Design review of a minibinder against a Plagiorchiida globin

The starting design is a 71-residue minibinder, an N-terminal loop followed by two helices, set against a globin domain-containing protein from Plagiorchiida. Nothing here has been measured: every structure and every effect on binding is a prediction.

Target sequence: MAVLTQGEVDSLLAELGPRLENLEEFGMSIYKELFTAHPEYIGLFSKLQGLTLDNVMQSDGIKYYGRTLATELKLLITNAANASELEAILAKSSKDHTTRNVTSAQFLSGEPVFIKYFNEVLTKDENKAAMEKLLKHVMPAIASKI

Starting binder sequence: QNFPFFGSSSSNTIIIILAEIIYYASQFIRALRKLLEKTKSEEDRKKIKEMIKKLEKFKKEVFAILMELSQ

Predicted complex (target, then binder):
Amino acid sequence: MAVLTQGEVDSLLAELGPRLENLEEFGMSIYKELFTAHPEYIGLFSKLQGLTLDNVMQSDGIKYYGRTLATELKLLITNAANASELEAILAKSSKDHTTRNVTSAQFLSGEPVFIKYFNEVLTKDENKAAMEKLLKHVMPAIASKI
Amino acid sequence: QNFPFFGSSSSNTIIIILAEIIYYASQFIRALRKLLEKTKSEEDRKKIKEMIKKLEKFKKEVFAILMELSQ
Repeated sequence: MAVLTQGEVDSLLAELGPRLENLEEFGMSIYKELFTAHPEYIGLFSKLQGLTLDNVMQSDGIKYYGRTLATELKLLITNAANASELEAILAKSSKDHTTRNVTSAQFLSGEPVFIKYFNEVLTKDENKAAMEKLLKHVMPAIASKI
Repeated sequence: QNFPFFGSSSSNTIIIILAEIIYYASQFIRALRKLLEKTKSEEDRKKIKEMIKKLEKFKKEVFAILMELSQ
């Protein structure tokens, strides 16, 4: 079962295109929302050691993590209408997290933050709903295997 | 390479490039679907549908390469 319809994916691509085409800025803005809600999570990122909310957004580390987050989100969104492809992405993402010092609960705490972020930046209600549906599927699926 | 929420620790540049290719193919397909909505000629609609089908196949092939290289 696909998480989104192709119509929902097309609608998200239309509205998020400018952000998806600026990966570093896009991912950094999401991490800013996360660290504002959870400043204690900054230290979980090896390239952000010793930084605080006051200086993390000027670091080279956040640029790196922003780009990688945005790339993965780009993949999830573009393939959300294909169940087997989405499942493959989720399995890889779960494997990547098993070698990190991130608990299932810490990972899942990002879900409401990501939903809040997209509710703030999207303007169309159907796109807010589609993005929330995608996040409510992918975040628990990854977390369950951590 | 630490990716606390998303991403692969084994390869980042090739994965990023392949993700970009998949993304832009998806945007081309979306643009073609919009063109199809505005196209009345049966012959032109058939050509547009053929282009979408070829791009979907290409996108699937690039995805397979991405997943193979991500292991």

The binder's loop places F5 and F6 among largely hydrophobic target side chains. Its first helix runs across the target's surface, with Y23 against target L13, L20, E21 and K74, and salt bridges from E20 to target K74 and from R33 to target D10. Its second helix rests F63 and M67 near target A88. Mutations are always in the binder, and each mutant is made from the running best and compared with it.

1. For binding to the target, F6L is predicted to be inconsequential. In the binder's loop, leucine keeps phenylalanine's contacts with target L69, E72, L73 and L76, and trades target M139 and I142 for F114. A smaller hydrophobic side chain appears to serve this pocket about equally well. The starting design remains the running best.

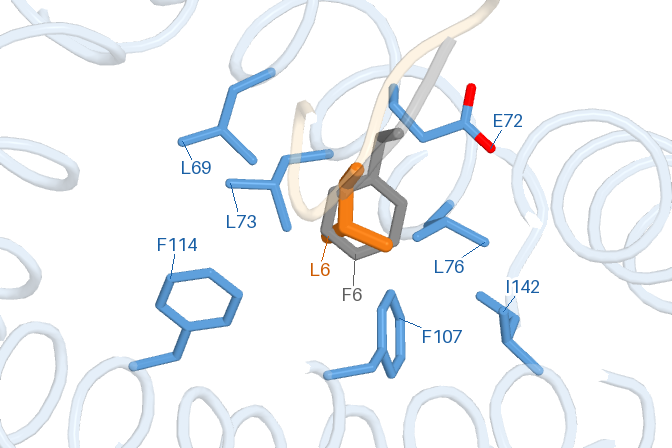
F6L beside target L69, E72, L73 and L76, with the old side chain gray, the new one orange and target residues blue. Only one of the repeated predictions is pictured each time, with dashes for its possible hydrogen bonds; some don't hold up in repeat predictions, and the text doesn't count them.

2. Our calculations indicate that A19V favors complex formation. Alanine, in the first helix, reaches only target L75, while valine also meets target T71 and K74. Its extra methyl groups probably fill spare room between the helices. Binder F6 also gains target L135, and S11 gains target Y64. This mutant becomes the running best.

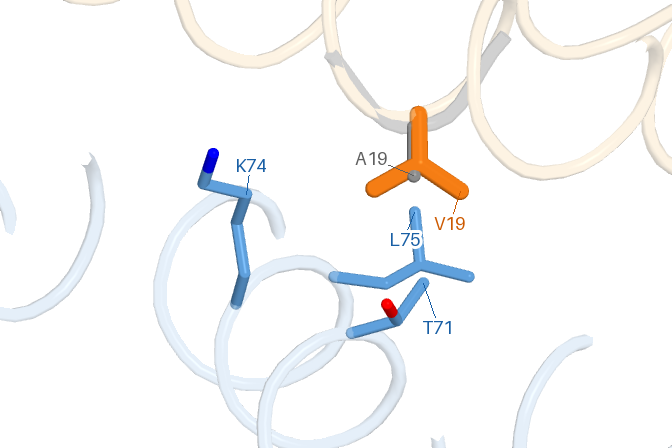
A19V with target T71, K74 and L75.

3. Predicted binding by the Q1W mutant resembles that of the running best. The terminal glutamine only grazes target T99, whereas tryptophan lies among target L34, Y41, F45, F107, G110 and F114. Binder F6, however, loses target L135, V138 and M139, so the loop may be exchanging one hydrophobic contact for another. Q1 stays.

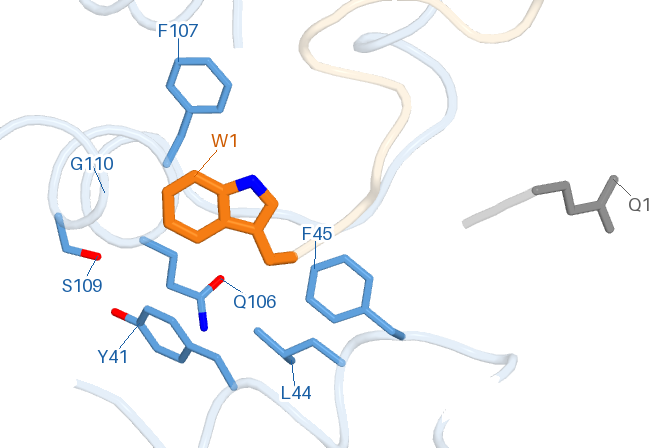
Q1W near target Y41, F45 and F107, with the old binder laid onto the new pose.

4. Together, G7N and F63M are predicted to harm binding. In the loop, asparagine rests on target T68 and E72, which glycine hardly reaches. In the second helix, methionine keeps target N79, E85 and I89 but loses A88. Either the missing flat ring or the loss of glycine's flexibility could be responsible, and neither mutation is kept.

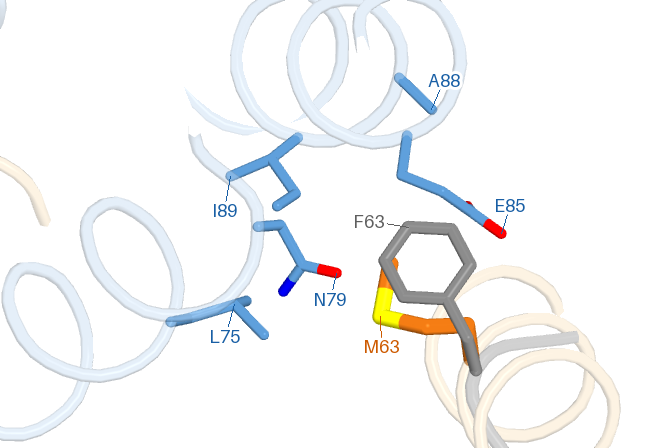
F63M with target N79, E85, A88 and I89.

5. The calculations find F6I neutral toward complex formation. Isoleucine touches only target E72, giving up phenylalanine's hydrophobic surroundings from target L69 to I142. The contacts do not explain why so large a loss costs so little. F6 is retained.

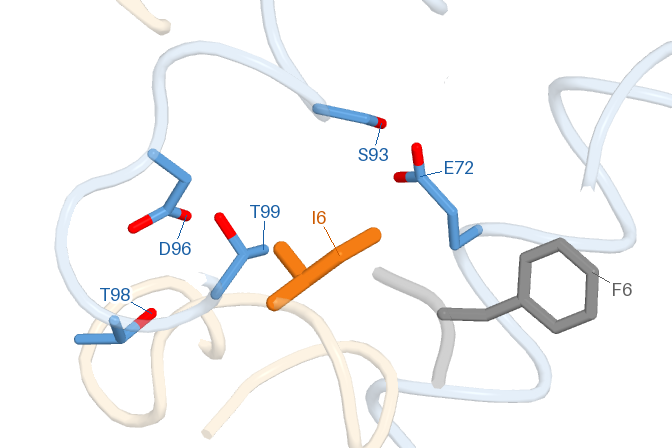
F6I near target E72, S93 and D96, with the old binder laid onto the new pose.

6. Binding by the Y23K and F63L mutant is expected to trail far behind the running best. No reliable pose emerges, so its contacts cannot be described. Y23 had laid its ring against target L13, L20, E21 and K74 and hydrogen-bonded to target E21 and the G17 backbone, while F63 had covered the patch around target I89. Each helix loses an aromatic ring, and the damage cannot be apportioned. Both mutations are dropped.

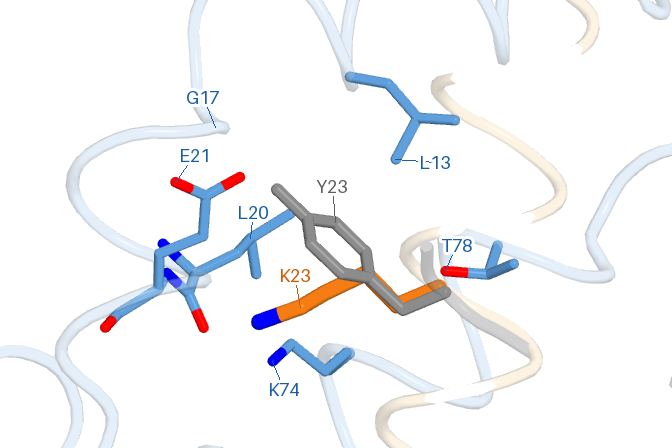
Y23K with target L13, G17, L20, E21 and K74, the mutant laid onto the earlier design's pose.

7. Q1N with S9T makes little difference to predicted binding. Asparagine is as peripheral as glutamine, merely brushing target S46 and R100, and threonine firms up serine's faint contact with target D96. Elsewhere in the loop, F5 gains a backbone hydrogen bond to target H97 and N2 loses its bond to target S46. These small exchanges may cancel, and the running best stands.

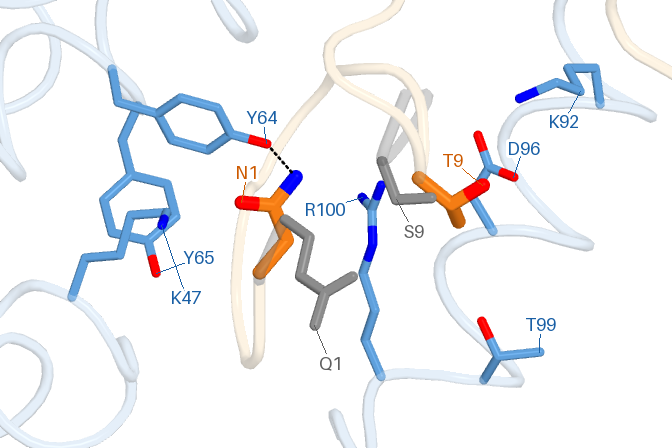
Q1N and S9T with target residues including Y64, D96, T99 and R100.

8. Our calculations indicate that M67I leaves complex formation about unchanged. Near the end of the second helix, either side chain rests on target A88 alone, which suggests little demand for a particular shape. M67 stays.

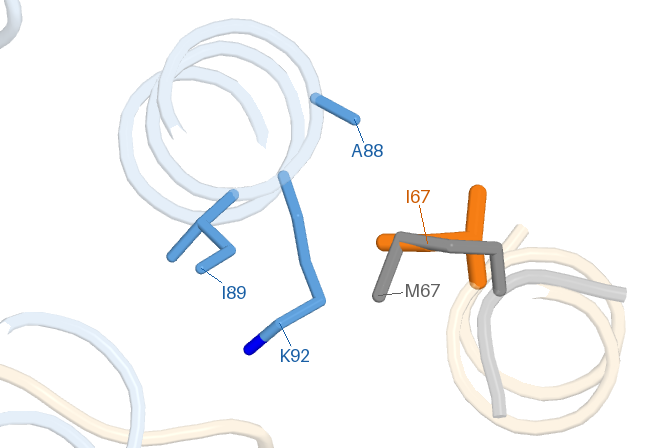
M67I with target A88, I89 and K92.

9. Modelled binding by the F3Y and G7L mutant is similar to that of the running best. F3, by now barely reaching target Y31, gives way to a tyrosine against target L34, F107 and F114. Leucine, like glycine, only skims target E72. Binder F6 loses target L69 and L73, possibly offsetting the tyrosine's gains. Neither mutation is carried forward.

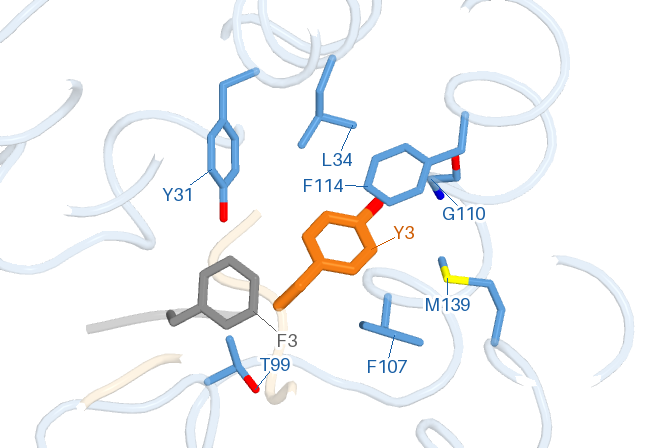
F3Y near target L34, F107 and F114, with the old binder laid onto the new pose.

10. For binding to the target, F63I is predicted to be severely harmful. Isoleucine keeps only target E85, losing N79, A88 and I89, and binder Y23 loses its hydrogen bond to the target G17 backbone. A short, branched side chain apparently cannot span the surface that the ring covers. This makes position 63 a plausible contributor in mutants 4 and 6 as well. F63 is kept.

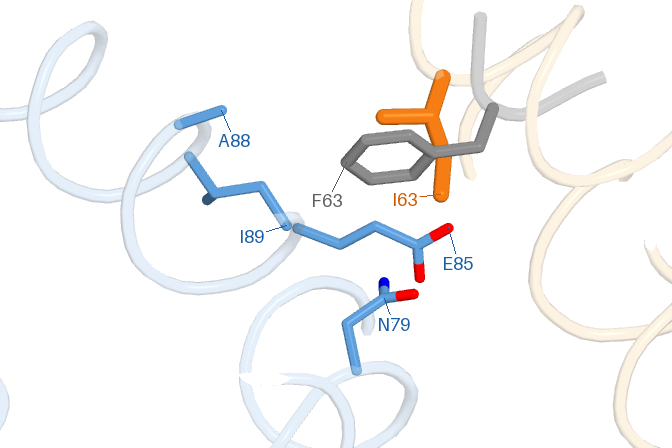
F63I with target N79, E85, A88 and I89.

11. By our calculations, F3W neither favors nor disfavors the complex. Tryptophan reaches target F107, where phenylalanine only brushes target Y31, but binder F5 loses target L34 and F6 loses target F114. The loop's aromatic rings seem to compete for the same space. The mutation is set aside.

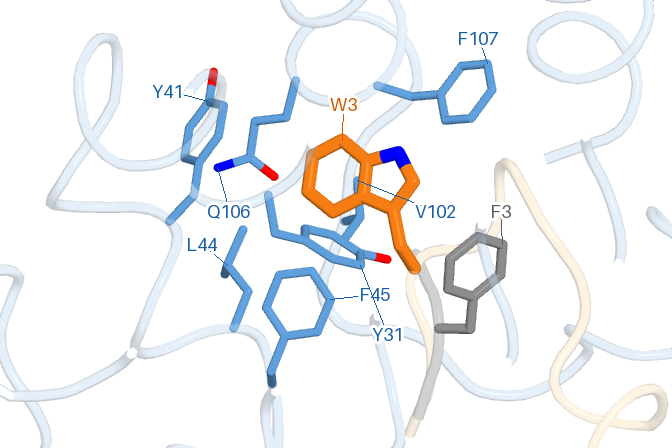
F3W with target residues including Y31, F45 and F107.

12. Predicted binding by the Q1D mutant surpasses that of the running best. In place of glutamine's glancing contact with target T99, aspartate forms a salt bridge with target K47 and a hydrogen bond to target Y64. Binder N2 gains a hydrogen bond to the target L44 backbone, and F3 settles on target Y65. The short acidic side chain may help seat the loop's tip. Q1D joins A19V in the running best.

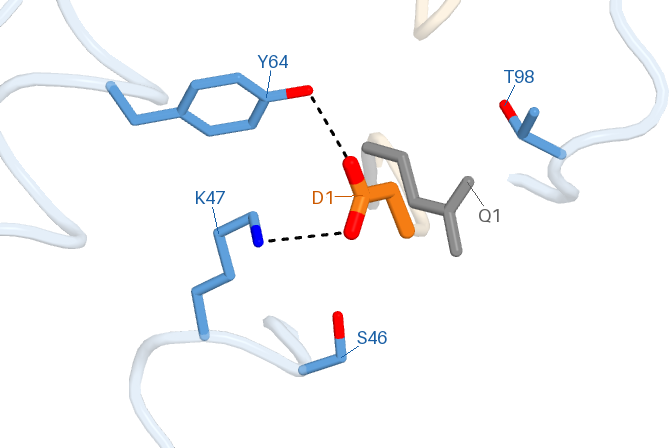
Q1D with target S46, K47, Y64 and T98.

13. The pairing of F5I and M67W is predicted to weaken binding. F5 sits among target L34, Y41, F45, Q106, F107 and F114, with a backbone hydrogen bond to target R100, whereas isoleucine scarcely touches target S93 and H97. Tryptophan keeps target A88 and adds K92. The loss of F5's packing is the likelier cause, although neither mutation is tested alone. Both are discarded.

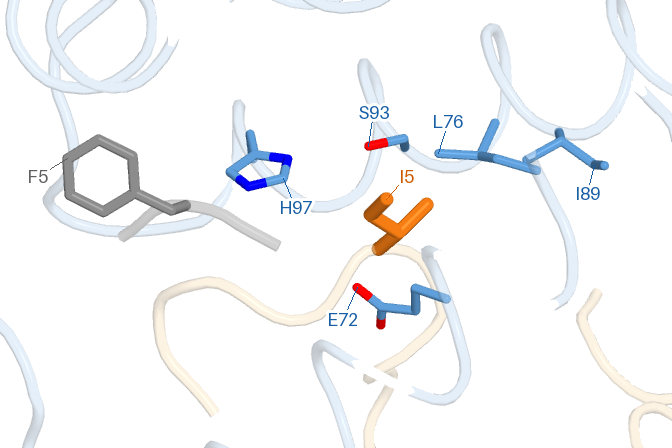
F5I near target S93 and H97, with the old binder laid onto the new pose.

14. Our calculations indicate that F3P with S11F favors complex formation. Proline keeps target Y65, gives up Y64 and T68, and makes a backbone hydrogen bond to target R100. At the loop's other end, phenylalanine covers target T68, T71 and E72, where serine only grazes T68. Binder G7 also bonds to target R100, and D1 shifts its hydrogen bond from target Y64 to S46. A stiffer loop, a newly covered surface or both could explain the gain. The pair enters the running best.

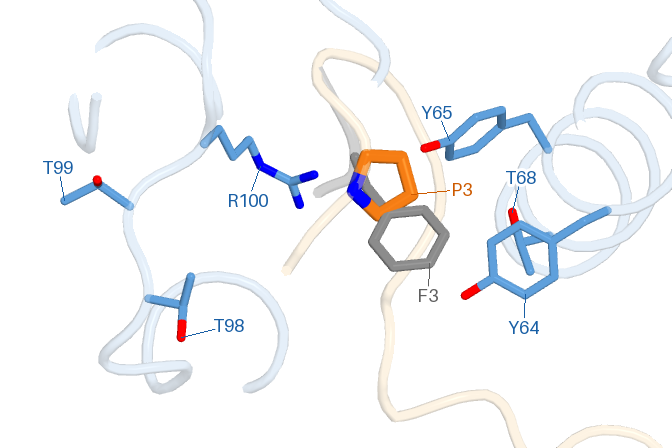
F3P with target Y64, Y65, T68 and R100.

15. The D1R mutant is expected to bind much like the running best. Arginine gives up aspartate's hydrogen bond to target S46 and barely meets target T99. D1 no longer pairs with target K47 in this loop arrangement, which may be why reversing its charge matters little. D1 stays.

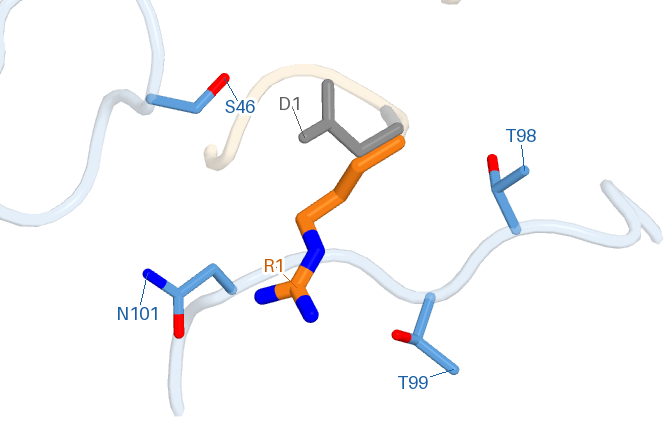
D1R with target S46, T98, T99 and N101.

16. F63K is predicted to do great harm to binding. Lysine gains a hydrogen bond to target N79 and a salt bridge with target E85, but loses A88 and I89. Exposed polar bonds compete with water, and these probably cannot repay the lost nonpolar packing. F63 remains.

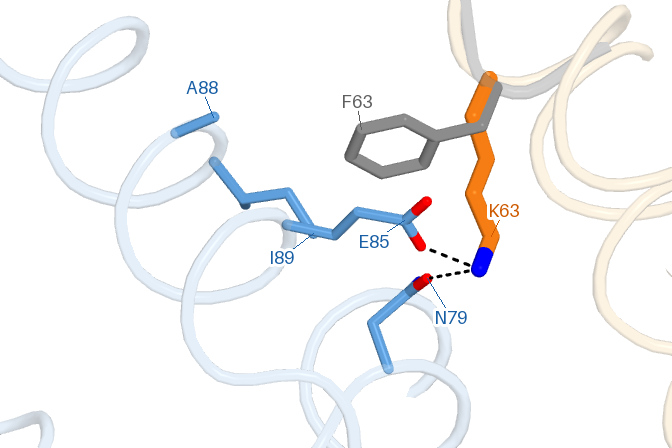
F63K with target N79, E85, A88 and I89.

17. In our calculations, M67Q is neutral toward complex formation. Glutamine loosens methionine's contact with target A88 to a faint touch. As with isoleucine, the result suggests that this position contributes little. The running best is unchanged.

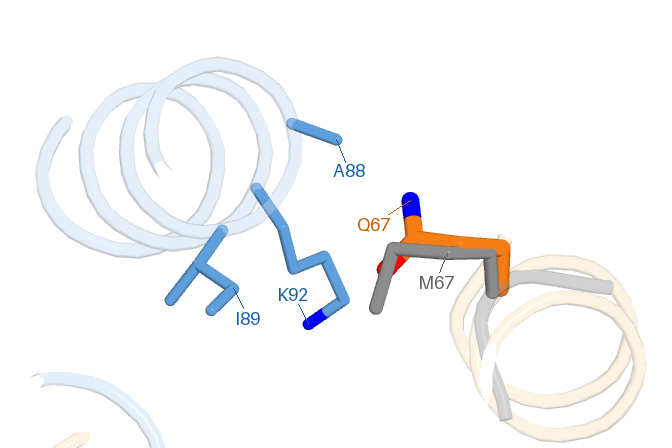
M67Q with target A88, I89 and K92.

The best design overall is mutant 14, which carries Q1D, F3P, S11F and A19V. Its interface is modelled with confidence, and it is predicted to bind far better than the starting design.

Final binder sequence: DNPPFFGSSSFNTIIIILVEIIYYASQFIRALRKLLEKTKSEEDRKKIKEMIKKLEKFKKEVFAILMELSQ

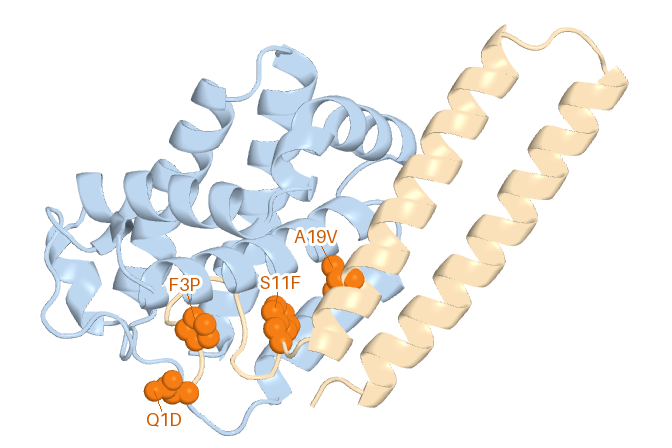
The final complex, with the target pale blue, the binder pale orange and the side chains that differ from the start as orange spheres.

Against this target, the predictions most clearly favor phenylalanine at binder position 63, covering target N79, E85, A88 and I89. Isoleucine and lysine are very costly there, even when lysine makes a salt bridge. On the first helix, they favor valine over alanine at 19, against target T71, K74 and L75. Y23 is worth keeping for its ring and hydrogen bonds, though it was changed only alongside F63. The salt bridges from E20 and R33 persist but are untested.

In the loop, the predictions favor P3 and F11 as a pair and, less certainly, F5 in the aromatic pocket around target F45 and F107. Aspartate helps at position 1, though arginine does about as well once that pair is present. Position 6 tolerates leucine or isoleucine, and position 67 isoleucine or glutamine. Larger aromatics at 1 or 3 bring no predicted gain, apparently because they displace packing the loop already has.